The target is a GAF domain-containing protein from Staphylococcus, possibly just one domain of it: MNSVVATGYFNYQAALEEIREEEQFDFAAIALPEDDSHSAVIKWRHASGNLNNRYQLIVLRPGKGLAGLVIRTGSRMIIDDVNTVLSPNDKLSYPIVLSESLTAMVAIPLWHDNRVYGALLLGQRNGRPLPEGSEEIRINHRLGSFRDEIN

The starting binder is a nanobody, numbered sequentially along its chain: QVQLQESGGGLVQAGGSLRLSCAVSGSLSSKAAMGWYRQAPGKQREFVASINGDGNTSYRDSVKGRFTISRDNAKNTVYLQMNSLKPEDTAVYYCNAEVLIDSEYFGFESYWGQGTQVTVSS

Backbone model:
């Protein structure tokens, strides 16, 4: 079962790596649904700066986890300090945060054809702060046909 | 019982190449994420490369473009082709498998090989 995004010929891994370097984050990842259905599970398809390979095993039901929430709401999620903002129960709901030891993050909806198809996650570790301007990071055509807002 | 056995390590001059192999014995989930890690003396073990069941790969920044991970499902073996080796690549290289054992609490089980030494001389 192929999604519209899955039939693209864009190198998302290379672009993700460039974005992580340009925006100065310790970790970056892209979550995408398995297909175009509203019931499709969401997986972390690409990662850069990962500490381990556990992100490849995370499978999220719609609306669940960090990526599921961003895809459902179409809104950015910005957490300046994970340990202050997220309770232990919240951290259990965000396995990517635990597996990659993130202490701060920005998650950005990836728009295509007036629908949120995915999420871009940018994270910091060891108490490093989010870079200045992180709440305003724009995709700016760096991820193929994806945009960071409806247009 | 799952066992991972590395081979292919050795001494090589800077700029040279080595190919590491990881033979998997026992019953391991086809959904396992396979990877390579390394540990230099006095340092913590660090991620090098991974490949999942769909063939998606990821690399540590310092090895990207020089190292290639691959798998041969018929031989139940994972490979790490290491090119353009540098003295800083000197380490014990470990094969690793990660398996999700509890999707509700995201519990993971890790399997490790015994390691193979790679030494890159200048």
């Amino acid at each position: 079962m192929n999604s519209v995004v899955a039939t693209g010929y864009f190198n998302y891994q290379a672009a993700l790596e460039e974005i992580r370097e340009e925006e100065q984050f310790d970790f970056a990842a892209i979550a995408l649904p398995e297909d175009d259905s509203h019931s499709a599970v969401i997986k972390w398809r690409h990662a850069s700066g990962n500490l381990n390979n556990r992100y490849q095993l995370i499978v999220l039901r719609p609306g669940k986890g960090l990526a599921g929430l961003v895809i459902r709401t179409g809104s950015r999620m910005i957490i300046d300090d994970v340990n202050t903002v997220l309770s232990p129960n919240d951290k259990l709901s965000y396995p990517i945060v635990l597996s990659e030891s993130l202490t701060a993050m920005v998650a950005i909806p990836l728009w295509h054809d007036n629908r949120v198809y995915g999420a871009l996650l940018l994270g910091q570790r060891n108490g490093r702060p989010l870079p200045e301007g992180s709440e305003e990071i724009r995709i700016n055509h760096r991820l193929g046909s994806f945009r960071d807002e409806i247009n | 019982q799952v066992q991972l056995q590395e081979s292919g390590g050795g001494l090589v001059q800077a700029g040279g190449s080595l190919r590491l192999s990881c033979a998997v014995s026992g019953s391991l989930s086809s959904k396992a994420a396979m990877g390579w890690y390394r540990q230099a003396p006095g340092k913590q073990r660090e991620f090098v490369a991974s490949i999942n069941g769909d063939g998606n790969t990821s690399y540590r920044d310092s090895v990207k473009g020089r190292f290639t991970i691959s798998r041969d499902n018929a031989k139940n073996t994972v490979y790490l082709q290491m090119n353009s080796l540098k003295p800083e690549d000197t380490a014990v290289y470990y094969c690793n498998a990660e398996v999700l054992i509890d999707s509700e609490y995201f519990g993971f089980e890790s399997y490790w090989g015994q390691g193979t030494q790679v030494t890159v001389s200048s």

Every structure and binding outcome described here is a computational prediction rather than a measurement.

## Variant 1: G35K

Would swapping the starting design for the G35K variant improve our binder? Prediction: No, it is a large setback.

The binder's G35, in CDR1, only grazes target N53. With lysine there, no reliable binding pose emerges. Glycine has no side chain, so a long, charged replacement may simply not fit. The starting design remains the baseline.

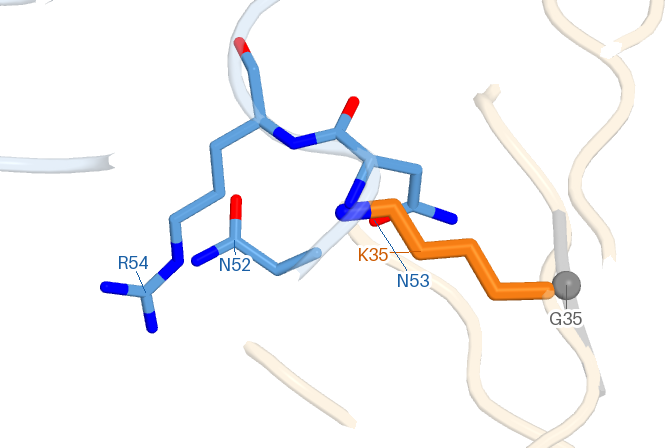
G35K laid onto the baseline pose near target N52, N53 and R54, with the old residue gray, the new one orange and the target's residues blue. Dashes in these pictures mark polar contacts in a single prediction; the description keeps to bonds found in a majority of the models.

## Variant 2: I51N

Does the binder attach better after I51N? Prediction: Yes, it attaches far better.

Isoleucine and asparagine at this CDR2 position both just brush target Q56, so direct contact does not explain the gain. Elsewhere, binder N56 now rests against target H46 and binder F106 against target I58, while binder S50 loses its packing with target N53. The smaller, polar residue may let CDR2 settle differently. This variant becomes the baseline.

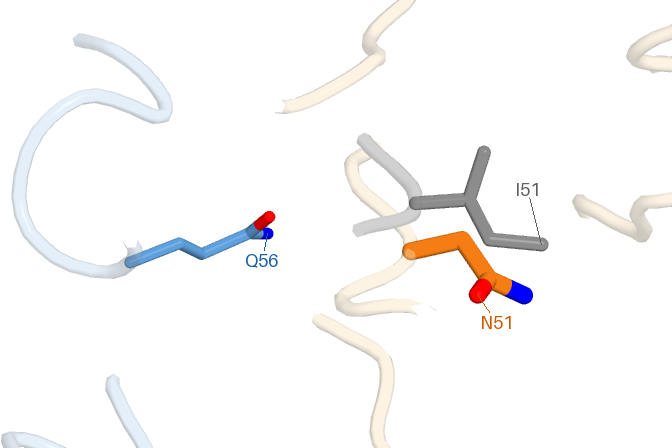
I51N beside target Q56.

## Variant 3: A33M + G35H

Does A33M + G35H disrupt association with the target? Prediction: Yes, severely.

In CDR1, the binder's A33 makes a backbone hydrogen bond to target N53 and nestles against target Q56 and L57. Methionine touches these residues but loses the bond, and H35 scarcely reaches N53. The pose shifts, and binder M34 and Y37 also lose hydrogen bonds to N53.

A new salt bridge from binder D54 to target K43 does not compensate. Added bulk probably crowds CDR1, though either mutation could be responsible. The baseline stays.

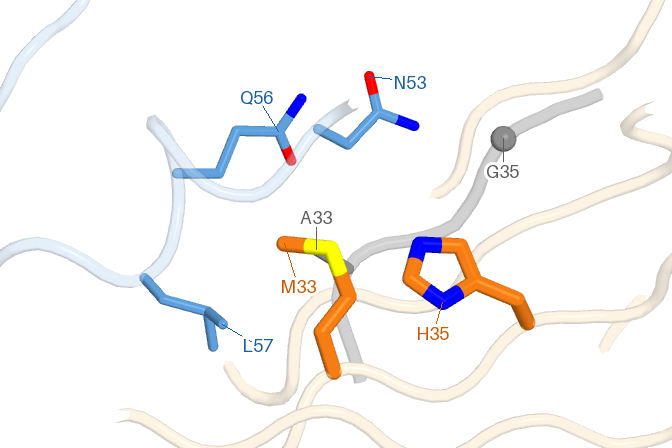
A33M + G35H with target N53, Q56 and L57.

## Variant 4: S50D + T57L + L100I

Is S50D + T57L + L100I beneficial, detrimental or neutral? Prediction: Strongly detrimental.

In the baseline's CDR2, S50 hydrogen-bonds to target Y55 and Q56, and the backbone of T57 bonds to target Q13. In CDR3, L100 leans on target L57. The variant has no dependable pose. Burying a charge in place of serine could be costly, but the mutations cannot be judged separately, and none is kept.

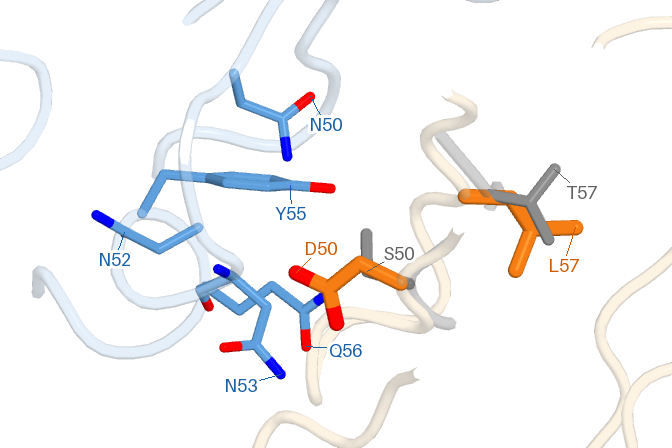
S50D + T57L laid onto the baseline pose, with target N50, N52, N53, Y55 and Q56.

## Variant 5: G35T + S58F

What is the expected effect of G35T + S58F? Prediction: It should greatly diminish binding.

The binder's S58, in CDR2, hydrogen-bonds to target N50 and the backbone of target A47. Phenylalanine cannot make those side-chain bonds, and threonine adds bulk at position 35, beside target N53. Either could explain why no convincing complex forms. The baseline is unchanged.

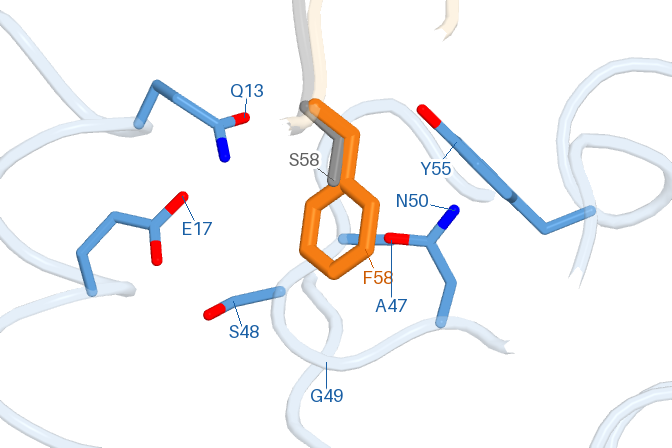
S58F laid onto the baseline pose, with target residues including A47, N50 and Y55.

## Variant 6: N52L

Is N52L worth making? Prediction: Probably not here, as binding falls sharply.

The binder's N52, in CDR2, hydrogen-bonds to the backbone of target R45 and lies against target Q56. Leucine keeps the Q56 contact but has no polar group for the bond. Binder A33 and M34 also lose their backbone bonds to target N53, which seems to outweigh new contacts between binder S58 and target Y55. The baseline keeps N52.

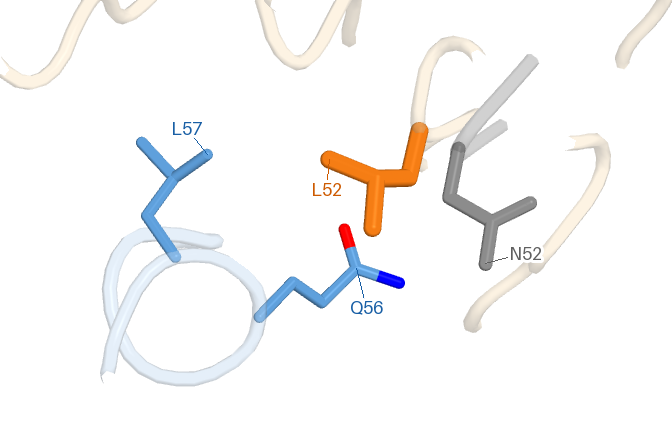
N52L near target Q56 and L57, with the old binder laid onto the new pose.

## Variant 7: M34L + G55D + Y105N

Would M34L + G55D + Y105N improve on the baseline? Prediction: Yes, it is an improvement.

In CDR1, L34 keeps methionine's backbone hydrogen bond to target N53. In CDR2, G55 has no lasting contact, whereas aspartate lightly brushes target G8, Q13 and H46. Neither tyrosine nor asparagine at CDR3 position 105 engages the target consistently. These small differences do not clearly explain the gain, and all three mutations enter the baseline together.

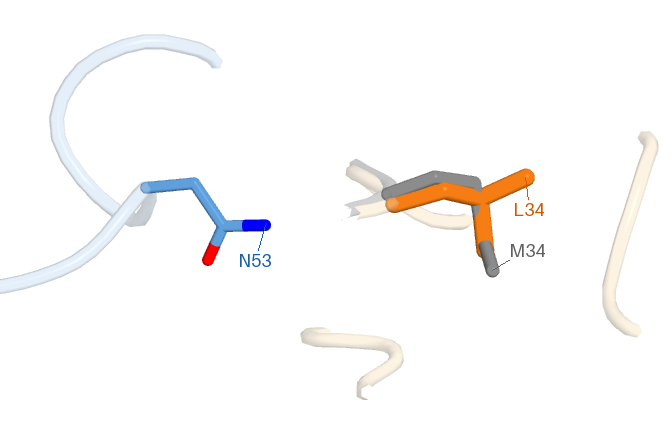
M34L beside target N53.

## Variant 8: D55S + F108E + S110Y

Does the binder hold the target better after D55S + F108E + S110Y? Prediction: No, much less well.

In the baseline's CDR3, F108 lies against target R54 and L57, and S110 hydrogen-bonds to R54. Binder D55 makes only glancing contacts. The variant yields no trustworthy pose. Glutamate might seem a good partner for arginine, but it gives up a broad nonpolar surface, while tyrosine may be too large for position 110. None of the three is adopted.

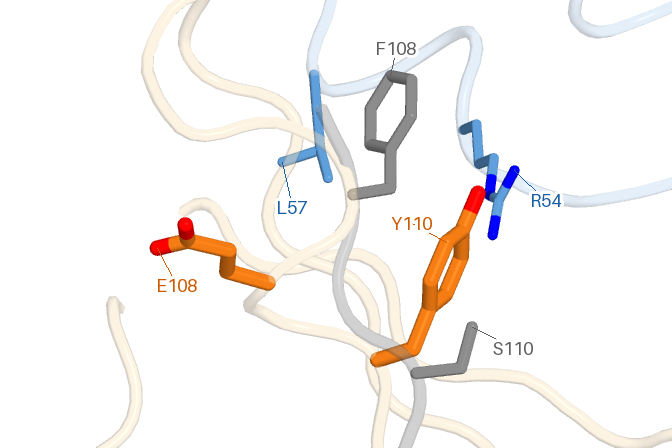
F108E + S110Y laid onto the baseline pose, with target R54 and L57.

## Variant 9: A33S + N52L

Does A33S + N52L disrupt association? Prediction: No, it promotes association.

Where the binder's A33 offers a backbone bond to target N53, serine hydrogen-bonds to both N53 and Q56 and stays against target L57. Binder L52 rests on Q56, as asparagine does, and binder N56 gains hydrogen bonds to Q56. Backbone bonds from binder L34 to target N53 and binder T57 to target Q13 are lost.

N52L alone is predicted to hurt in variant 6, so context appears to matter. Serine's small hydroxyl may make the difference, but the baseline has also changed since then. Both mutations are carried forward.

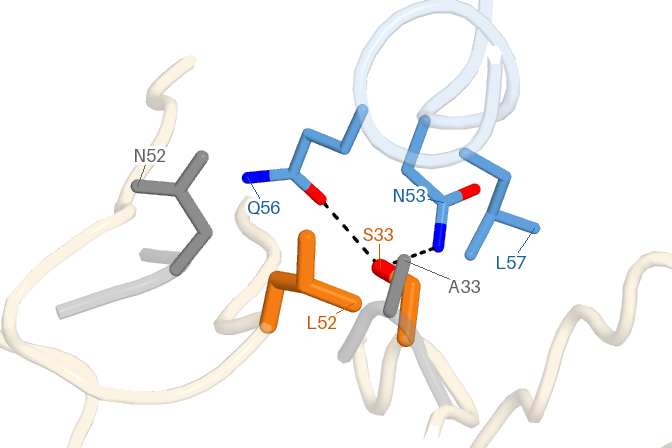
A33S + N52L with target N53, Q56 and L57.

## Variant 10: L100W + F108R

Which label fits L100W + F108R: beneficial, detrimental or neutral? Prediction: Highly detrimental.

The binder's L100 now only skims target L57, while its F108 covers target R54 and L57. No credible pose is found for the variant. Arginine would put a positive charge next to R54, and tryptophan may crowd L57. The baseline stands.

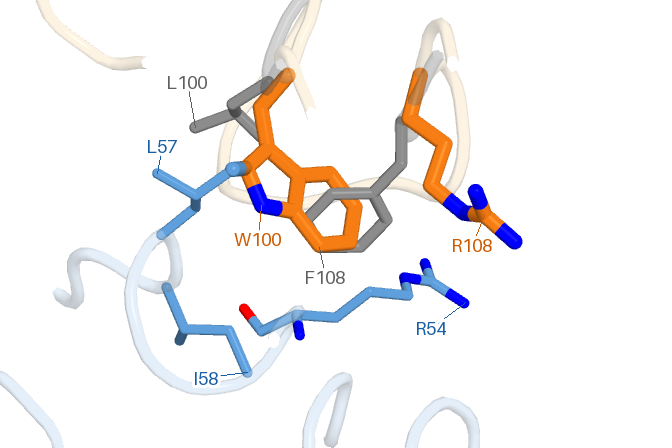
L100W + F108R with target R54, L57 and I58.

## Variant 11: V99H + F108L

How is V99H + F108L expected to affect binding? Prediction: It should weaken it considerably.

In CDR3, H99 loses valine's faint contact with target L57. L108 still meets target R54 but, unlike phenylalanine, misses L57. Binder S33 loses its hydrogen bond to target Q56, binder N96 loses its bond to target N53, and binder D61 sits close to the like-charged target E17. Being hydrophobic may not be enough at 108, although histidine could share the blame. Neither mutation is kept.

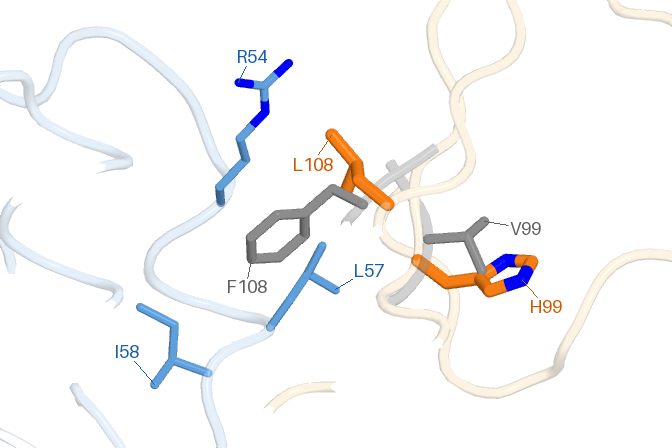
V99H + F108L with target R54, L57 and I58.

## Variant 12: S58Y + E98H

Is S58Y + E98H worth a try? Prediction: Probably not, since binding drops steeply.

The binder's S58 hydrogen-bonds to target N50 and touches target Y55. Its E98, in CDR3, sits against target N53 and forms a salt bridge with target R54. Histidine removes that negative charge and tyrosine is far bulkier than serine, so either might account for the lack of a reliable pose. The baseline is retained.

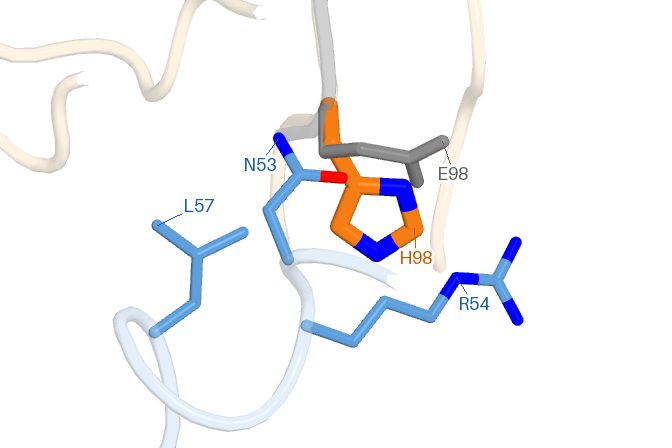
E98H laid onto the baseline pose, with target N53, R54 and L57.

## Variant 13: F106L + S110D

Would F106L + S110D be a step up from the baseline? Prediction: No, it is a major setback.

In CDR3, F106 spans target L60 and P95, but the smaller leucine reaches only P95. Binder S110 hydrogen-bonds to target R54, whereas aspartate hardly meets it despite their opposite charges. Both losses plausibly contribute, and the baseline holds.

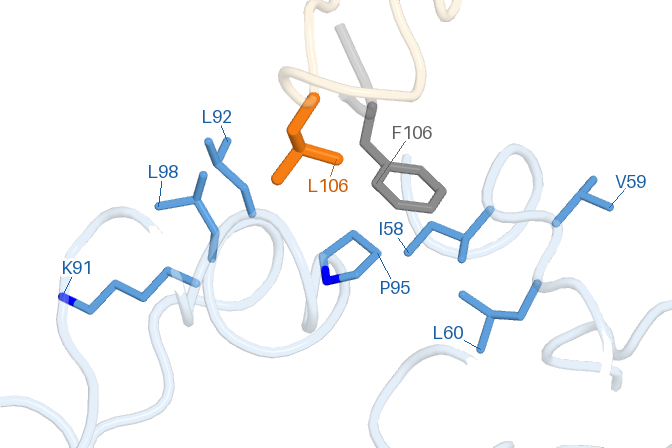
F106L with target residues including I58, L60, L92 and P95.

## Variant 14: S33N + S58D

Does S33N + S58D help the binder attach? Prediction: No, it attaches far less well.

The binder's S33 hydrogen-bonds to target N53 and Q56, and its S58 to target N50. Both replacements are polar, yet no dependable pose results. These sites may need serine's small size as well as its hydrogen bonding. Both serines stay.

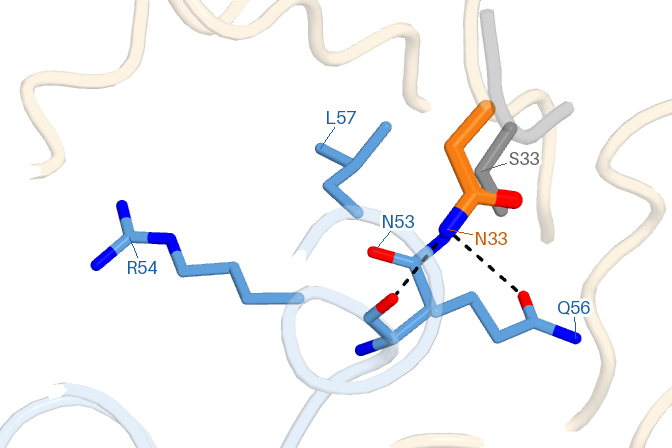
S33N with target N53, R54, Q56 and L57.

## Variant 15: S58E

Does S58E disrupt association? Prediction: Yes, severely.

Replacing the binder's serine beside target N50 and Y55 with glutamate is enough to leave no convincing pose. Every replacement tried at 58, aromatic or acidic, is larger than serine, which suggests limited room, though only this one is tested alone. The baseline keeps S58.

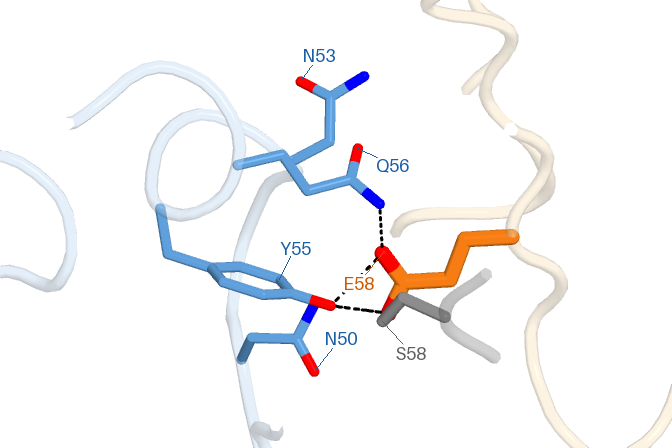
S58E with target N50, N53, Y55 and Q56.

## What the target wants

The best design overall is variant 9, which carries A33S + M34L + I51N + N52L + G55D + Y105N. It is predicted to bind far better than the starting design, with a confidently modelled interface.

Its sequence is: QVQLQESGGGLVQAGGSLRLSCAVSGSLSSKASLGWYRQAPGKQREFVASNLGDDNTSYRDSVKGRFTISRDNAKNTVYLQMNSLKPEDTAVYYCNAEVLIDSENFGFESYWGQGTQVTVSS

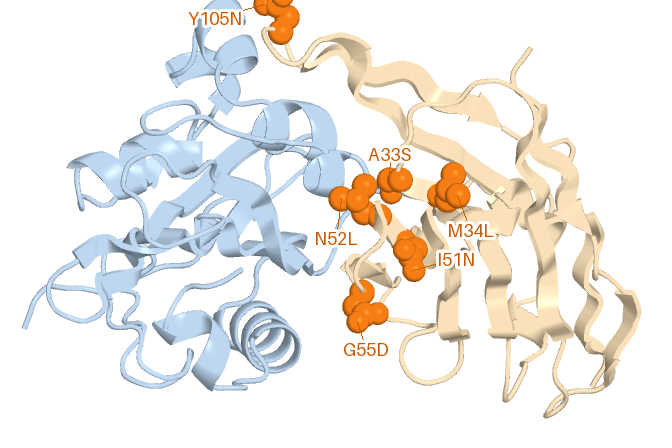
The final complex, with the target pale blue, the binder pale orange and side chains that differ from the start as orange spheres.

The predictions favor a close polar fit around the target's N50 to L57 stretch. Small serines at binder positions 33, 50 and 58 hydrogen-bond to target N53, Q56 and N50, supported by binder Y37, N56 and N96. Binder F47 packs against target L51, N52 and N53. Asparagine is favored over isoleucine at binder position 51, apparently indirectly, while leucine at 52 depends on context.

In CDR3, the predictions favor glutamate at 98 and serine at 110 to engage target R54. They also favor phenylalanine at 108, across target R54 and L57, and at 106, across target L60 and P95. Framework D61 and K64 form salt bridges with target R20 and E17, though neither is varied.

The predictions argue against enlarging binder G35, S33 or S58, shrinking either CDR3 phenylalanine, or adding charge at 50, 108 or 110. Most of these warnings come from combined mutations, so they are less certain for any single position.